Side-chain replacements in a minibinder against a Lactococcus Fic family protein

Target, a Fic family protein from Lactococcus: MLKAIQFASKQEKLSVEIFKEINAQMDSGKLGQPEYPVRLRQNVEISVGDYISPVTVTEAMVQREIDSVVHTDIASGWELYAKLAKLQAFDNGNKRTALIAANLLTGALNKSINKYLIIPTDFRRSQFDTSLIYYYVAYEWDDHLPWDDHLPNVEESLQLFGKFVTEISLSQK

Starting binder: KLKRIIINPFGLETEEDKKLYKLYQKAFYELLKNGKPLTDEEQSYFDKMNKMDGTEEVVEDDED

The predicted pose of the binder on its target:
């Protein structure tokens, strides 16, 4: 993880290639060394509870998530984090890679801007994970009115996640 | 042949534990959406969950 942070801190801008390299620098690999070329997940299904991710992730899919976040404030950083974590682009290290990428987006890692995204390590960690998983299981097409009382809307759940994590970040000061 | 990685974020093993989690997950969503406070029991459940380790299982299709 330290090597991935050091790599990201030297980069000017997040890209698919930078995102792949961050994951490679996590000491992921059979011998604790990066494996090249860095591969996105192909024909590998990842599930997180009830969430089932796409079985193949392309560079275009990753770039689409990166491009979908145009601002660099803390809230935008958490939006990118959630989108990249949900995508599950790699066999392993997806949440850690997404966190480093989001901290690059805000300028925290490369420009020393005080917009650091920190996952809580206290009693709110289970609530953090729970709100993130709600976003994972949310659906884009609502064939139930009001989109199924059991599941949140995708945009609403993402906004509530971002609001929650921003509030806990401020209270940790 | 499809490789599967199954992440169980809180290590919930029984259907009863999974059902209970979904109940408390819904309560937390109501807090986020509508500001409804968690009851003491609901808060205690989440405090317990902070101590639970997730599990990960890799399943590969080796046989035809």

Every structure and every effect on binding described here is a computational prediction, not a measurement.

Problem: Binder P9, in a loop, rests against target V48 and I133. How does P9->M compare with the parent, meaning the best design so far?

Solution: It ranks far lower, and the model cannot place it confidently on the target. Proline's rigid ring may hold the loop in a shape that flexible methionine cannot maintain.

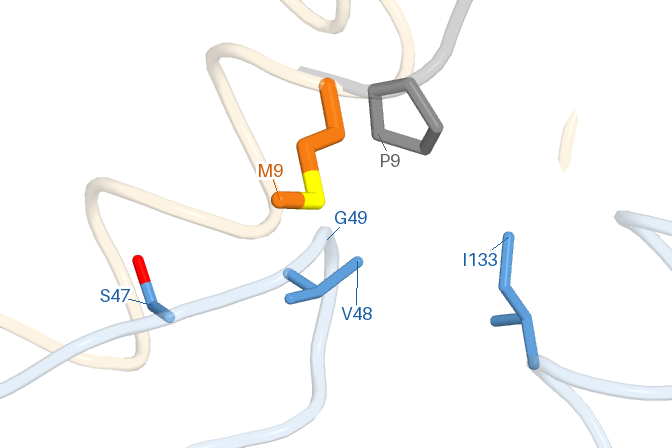
P9->M overlaid on the parent's pose near target S47, V48, G49 and I133, with the old side chain gray, the new one orange and target residues blue. Only one of the repeated predictions is pictured each time, with dashes for its possible hydrogen bonds; the text goes by what most predictions agree on, which may be fewer bonds.

Problem: Binder L2, in the opening loop, lies against target N43. What does L2->K do?

Solution: The variant scores about level, so the parent stays. Lysine finds no lasting partner and binder K3 loses its backbone hydrogen bond to target N43, suggesting that these contacts matter little.

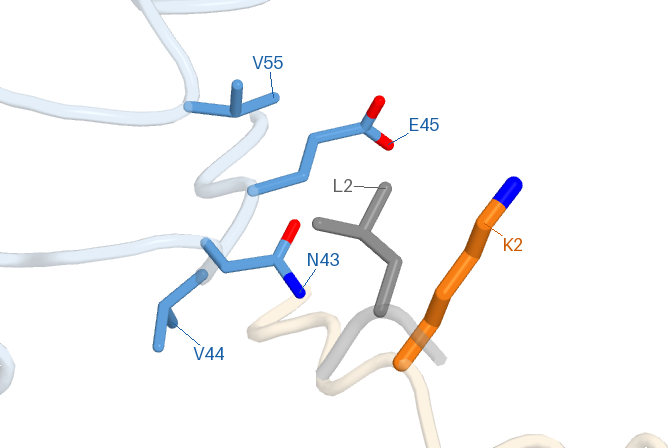
L2->K beside target N43, V44, E45 and V55.

Problem: Binder T55, in the second strand, has no stable contact with the target. What follows from T55->D?

Solution: The replacement is predicted to be damaging. Aspartate also lacks a partner, while binder K22 loses its salt bridge to target D50 and binder K33 its packing against target E156. The effect may be indirect, since aspartate suits strands less well than threonine.

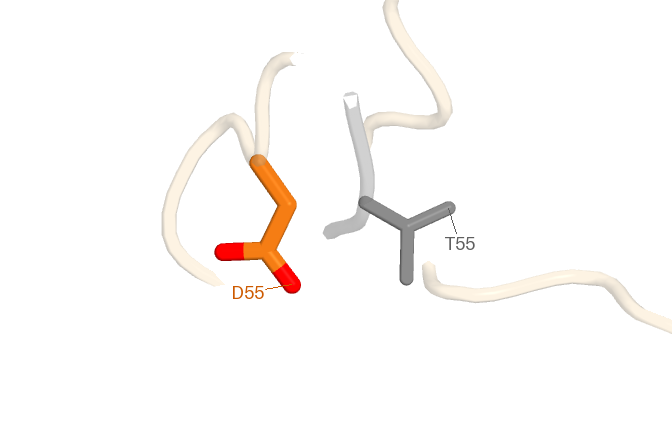
T55->D, with no target residue near enough to draw.

Problem: In the binder's first strand, R4 grazes target E45 and I5 nestles against target V44, I46 and D91. In its first helix, F28 meets target Q127, T130 and F164, and K33 forms a salt bridge with target E156. How does R4->E/I5->T/F28->R/K33->Q fare?

Solution: By the model, it is far less likely to bind, and no reliable pose emerges. Making two hydrophobic contact residues polar is a plausible cause, though no single replacement can be blamed.

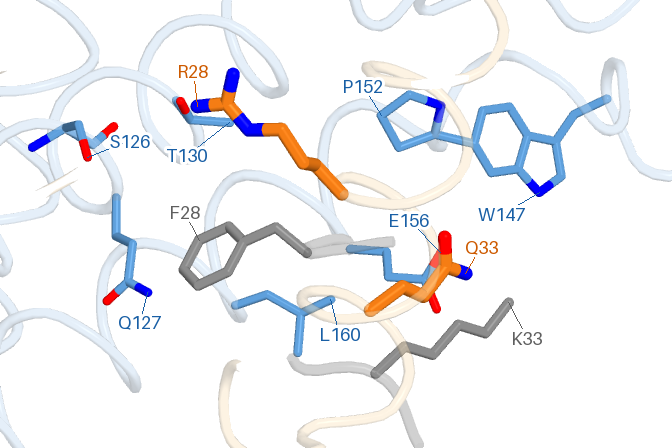
F28->R/K33->Q overlaid on the parent's pose near target Q127, T130, E156 and L160.

Problem: Binder L32, in the first helix, leans on target L160 and F164. What if it changes with three of those same positions, in I5->W/F28->L/L32->G/K33->R?

Solution: This variant scores far below the parent, and its placement is uncertain. Tryptophan may crowd the strand while leucine and glycine reduce the helix's packing surface, but these effects cannot be separated.

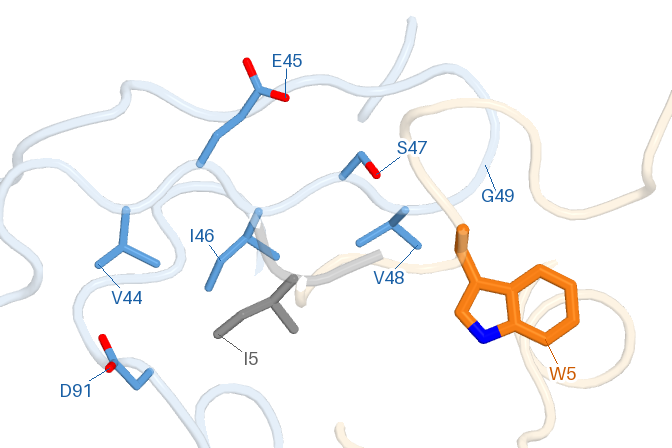
I5->W overlaid on the parent's pose near target V44, I46 and D91.

Problem: Binder L2 still lies against target N43. How does the polar replacement L2->N rank?

Solution: It ranks about the same and is not kept. Asparagine only brushes target N43, and binder K3 again loses its backbone bond there at no apparent cost.

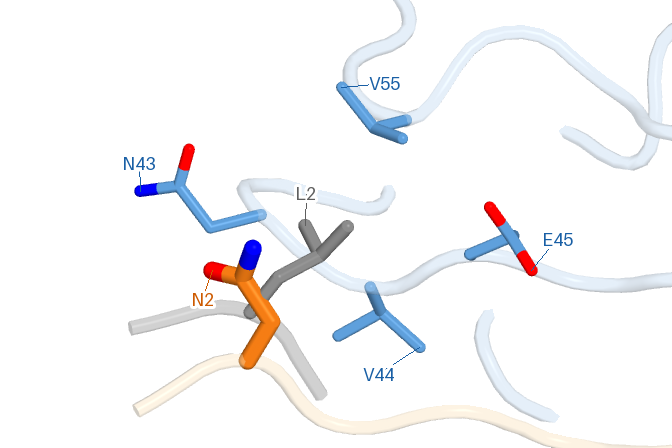
L2->N beside target N43, V44, E45 and V55.

Problem: What about L2->R, which puts a long, positive side chain beside target N43?

Solution: It is predicted to be tolerated, without displacing the parent. Arginine hardly reaches N43, and hydrogen bonds from binder K3 to target N43 and binder N50 to target R125 disappear. Position 2 seems to contribute little through its side chain.

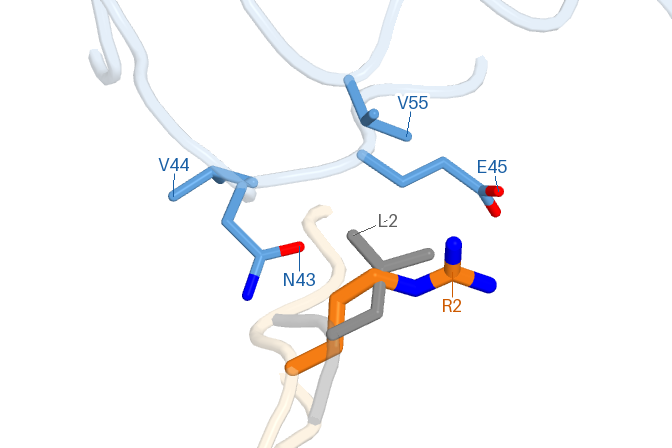
L2->R beside target N43, V44, E45 and V55.

Problem: Binder L31, in the first helix, makes no lasting target contact. What does L31->H do?

Solution: The variant ranks far higher and becomes the parent. Histidine has no steady partner here either, but binder Y21 gains packing against target T130, and binder M49 a backbone hydrogen bond to target R125. A subtle repositioning is possible, though contacts at position 31 do not explain the gain.

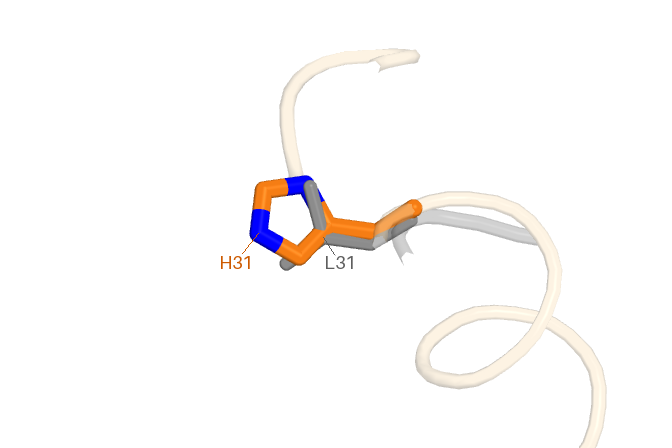
L31->H, with no target residue near enough to draw.

Problem: Binder F28 now sits against target Q127 and F164. How does F28->M compare?

Solution: It is predicted to bind more weakly. Methionine reaches both residues and target T130, but binder M52 loses a backbone hydrogen bond to target R125. A flat, rigid ring probably fills this site better than a flexible chain.

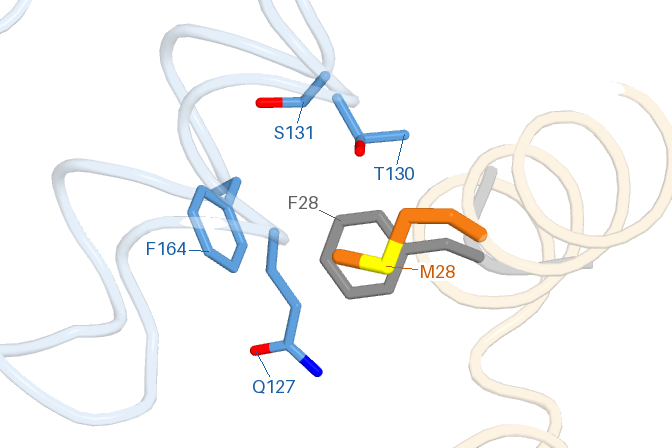
F28->M among target Q127, T130, S131 and F164.

Problem: Binder K26, in the first helix, has no regular partner on the target. What comes of K26->R?

Solution: The ranking is essentially unchanged, and the parent stays. Arginine keeps the charge and skims target Y134 and H150, apparently too lightly to matter.

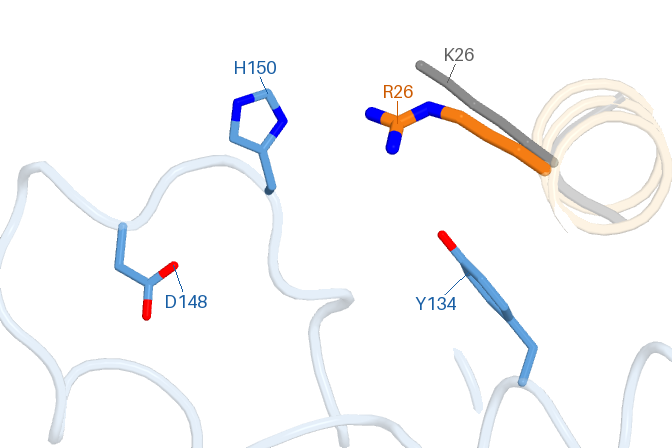
K26->R near target Y134, D148 and H150.

Problem: Binder Y21, in the first helix, presses against target T130 and hydrogen-bonds to it. What is the effect of Y21->N?

Solution: The variant is less likely to bind, by the model. Asparagine keeps neither interaction, and binder M49 loses its bond to target R125. Although it can form hydrogen bonds, asparagine is probably too short to stand in for tyrosine.

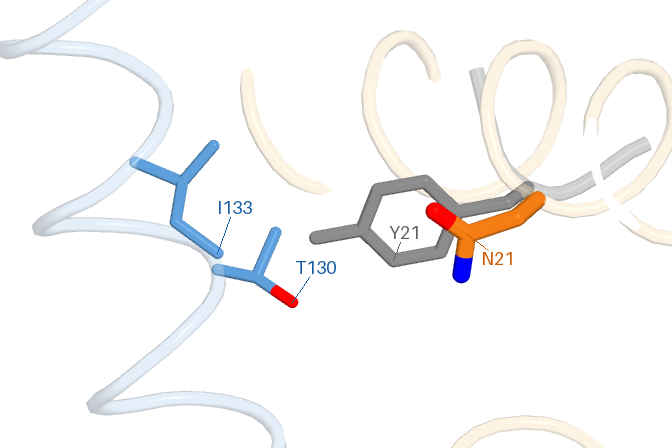
Y21->N near target T130 and I133.

Problem: In this parent, binder L32 touches target F164. How does L32->G fare alone?

Solution: It scores below the parent. Glycine only grazes target L160 and K163, and binder I7 loses contact with target I46. Removing the side chain likely uncovers a hydrophobic patch and may loosen the helix.

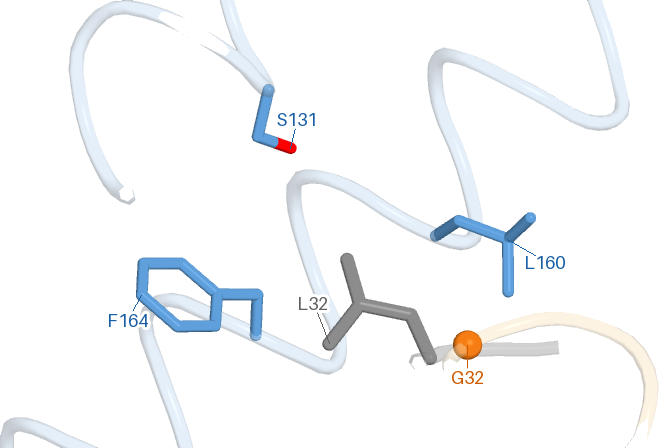
L32->G near target S131, L160 and F164.

Problem: Binder K3 contacts target V44 and E45 and forms a salt bridge with target D91. Binder F10, in a loop, touches target S126, binder F28 meets target Q127 and F164, and binder M49, in the second helix, bonds to target R125. What does K3->Y/F10->L/F28->A/M49->Q do?

Solution: The combination is predicted to be severely damaging, with no dependable bound arrangement. Losing a salt bridge and two aromatic rings could account for this, but their separate shares are unknown.

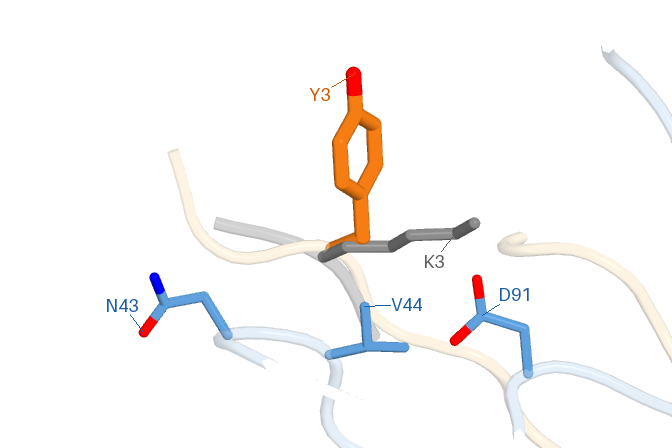
K3->Y near target N43, V44 and D91.

Problem: Binder Q25, in the first helix, lies against target T130 and Y134 and hydrogen-bonds to the backbone of T130. Where does Q25->L rank?

Solution: It ranks far lower. Leucine touches both residues and gains a backbone bond to target Y134, but the bond to T130 is gone. Binder I7, K33 and F46 also lose packing against target I46, L160 and T130, respectively. A purely nonpolar side chain here may seat the helix differently.

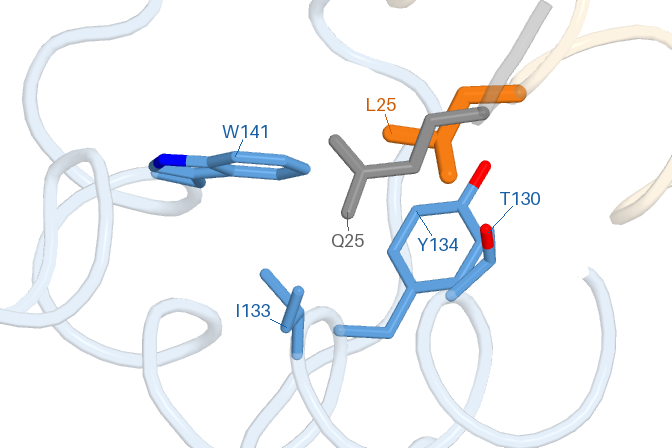
Q25->L among target T130, I133, Y134 and W141.

Problem: Binder Y29, a helical turn further on, spans target Y134, P152, S157 and L160. What happens with Y29->I?

Solution: The variant scores above the parent and replaces it, carrying H31 along. Isoleucine touches only target Y134, which binder Q25 no longer contacts. The compact side chain may fit more easily, but the contacts alone do not explain the improvement.

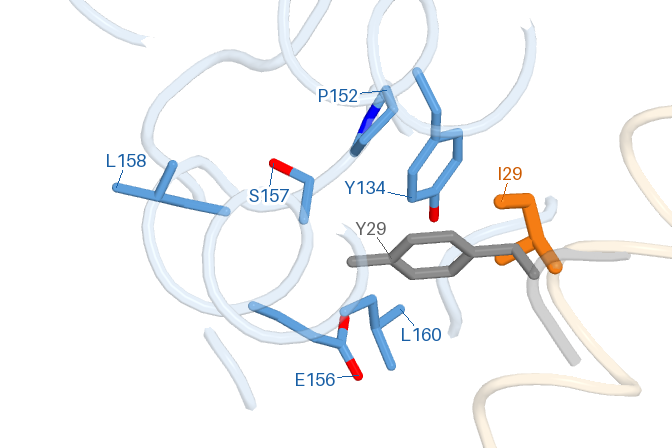
Y29->I near target Y134, P152, S157 and L160.

Problem: Binder D17 and K19, in the first helix, lack stable target contacts, while binder Q25 bonds to target T130. Binder N50, in the second helix, hydrogen-bonds to the backbone of target F123, R125 and S126. How does D17->E/K19->E/Q25->R/N50->D fare?

Solution: It is predicted to bind more tightly, and all four replacements enter the parent. Neither glutamate engages the target, binder R25 lies against target T130 without the hydrogen bond, and binder F28 gains target S131. Binder D50 bonds to the backbone of target R124, R125 and S126, while binder P9 and F46 lose packing against target V48 and T130, respectively. A carboxylate plausibly suits backbone NH groups in an arginine-bearing stretch, but no replacement is tested alone.

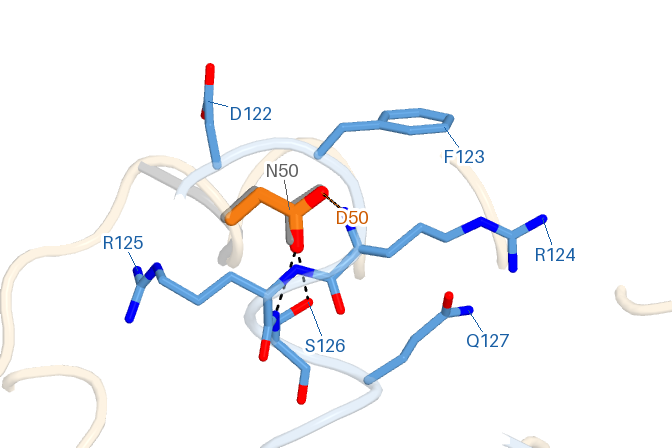
N50->D beside target F123, R124, R125 and S126.

Problem: Binder K51, in the second helix, just brushes target R125. What does K51->A change?

Solution: The replacement is predicted to be neutral and is not kept. Alanine makes no lasting contact, and binder P9 regains target V48. The lysine appears dispensable.

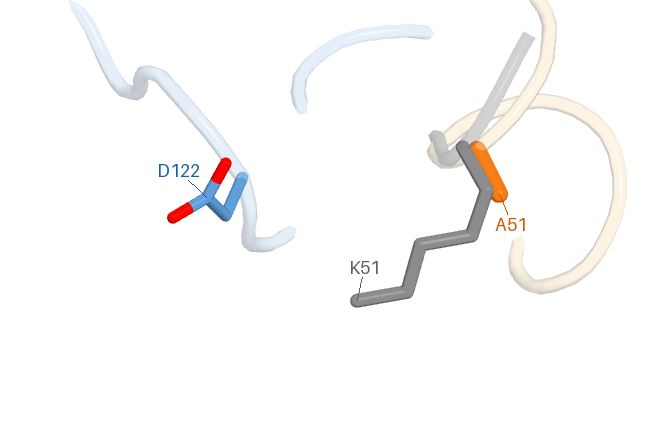
K51->A near target D122.

Problem: Along the binder's first helix, Y21 bonds to target T130, K22 grazes target D50, H31 now hydrogen-bonds to target E167, and K33 rests on target L160. How does Y21->A/K22->Y/H31->G/K33->L compare?

Solution: It scores far below the parent. Binder A21 and G31 lose touch with the target, binder Y22 only skims target Y134, W147 and D148, and binder L33 still meets target L160. The losses at 21 and 31 are likely contributors, given the earlier single replacements, though this variant does not isolate them.

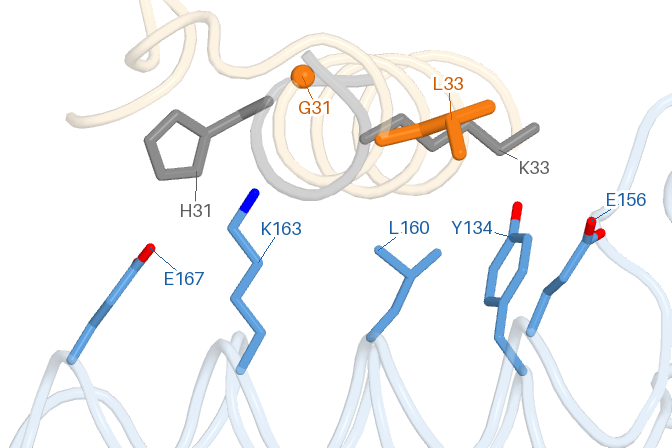
H31->G/K33->L near target E156, L160, K163 and E167.

The best design carries D17->E/K19->E/Q25->R/Y29->I/L31->H/N50->D and ranks far higher than the start, with a confidently predicted interface.

Final binder: KLKRIIINPFGLETEEEKELYKLYRKAFIEHLKNGKPLTDEEQSYFDKMDKMDGTEEVVEDDED

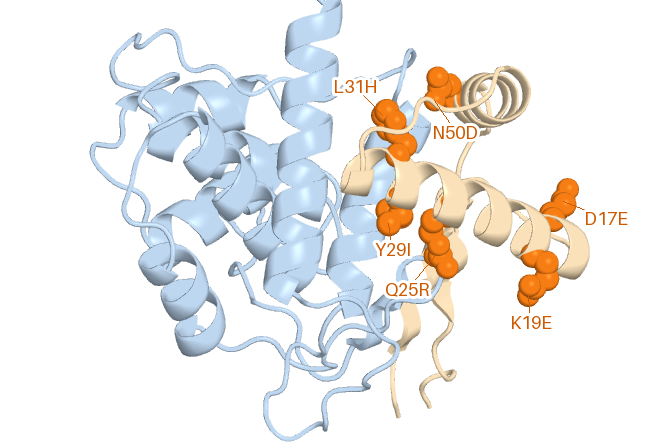
The final complex, with the target pale blue, the binder pale orange and side chains that differ from the start as orange spheres.

The predictions favor a binder whose first strand pairs, through K3, I5 and I7, with the target backbone from N43 to G49. The best design keeps a positive charge at 3 for target D91, branched hydrophobic residues at 5 and 7, and proline at 9 against target I133.

On the first helix, they favor tyrosine at 21 for target T130, phenylalanine at 28 and leucine at 32 around target F164, and compact isoleucine at 29 against target Y134. Histidine at 31, within reach of target E167, brings the largest predicted gain. Position 25 appears to suit a long side chain with a polar tip. On the second helix, a short hydrogen-bond acceptor at 50 engages the target backbone around R125, although aspartate there, like arginine at 25, is supported only as part of a group.

Binder positions 2, 26 and 51 tolerate the replacements tried. The predictions argue against methionine at 9 or 28, shortening 21 or 32, leucine at 25, aspartate at 55, and replacing several hydrophobic contact residues at once.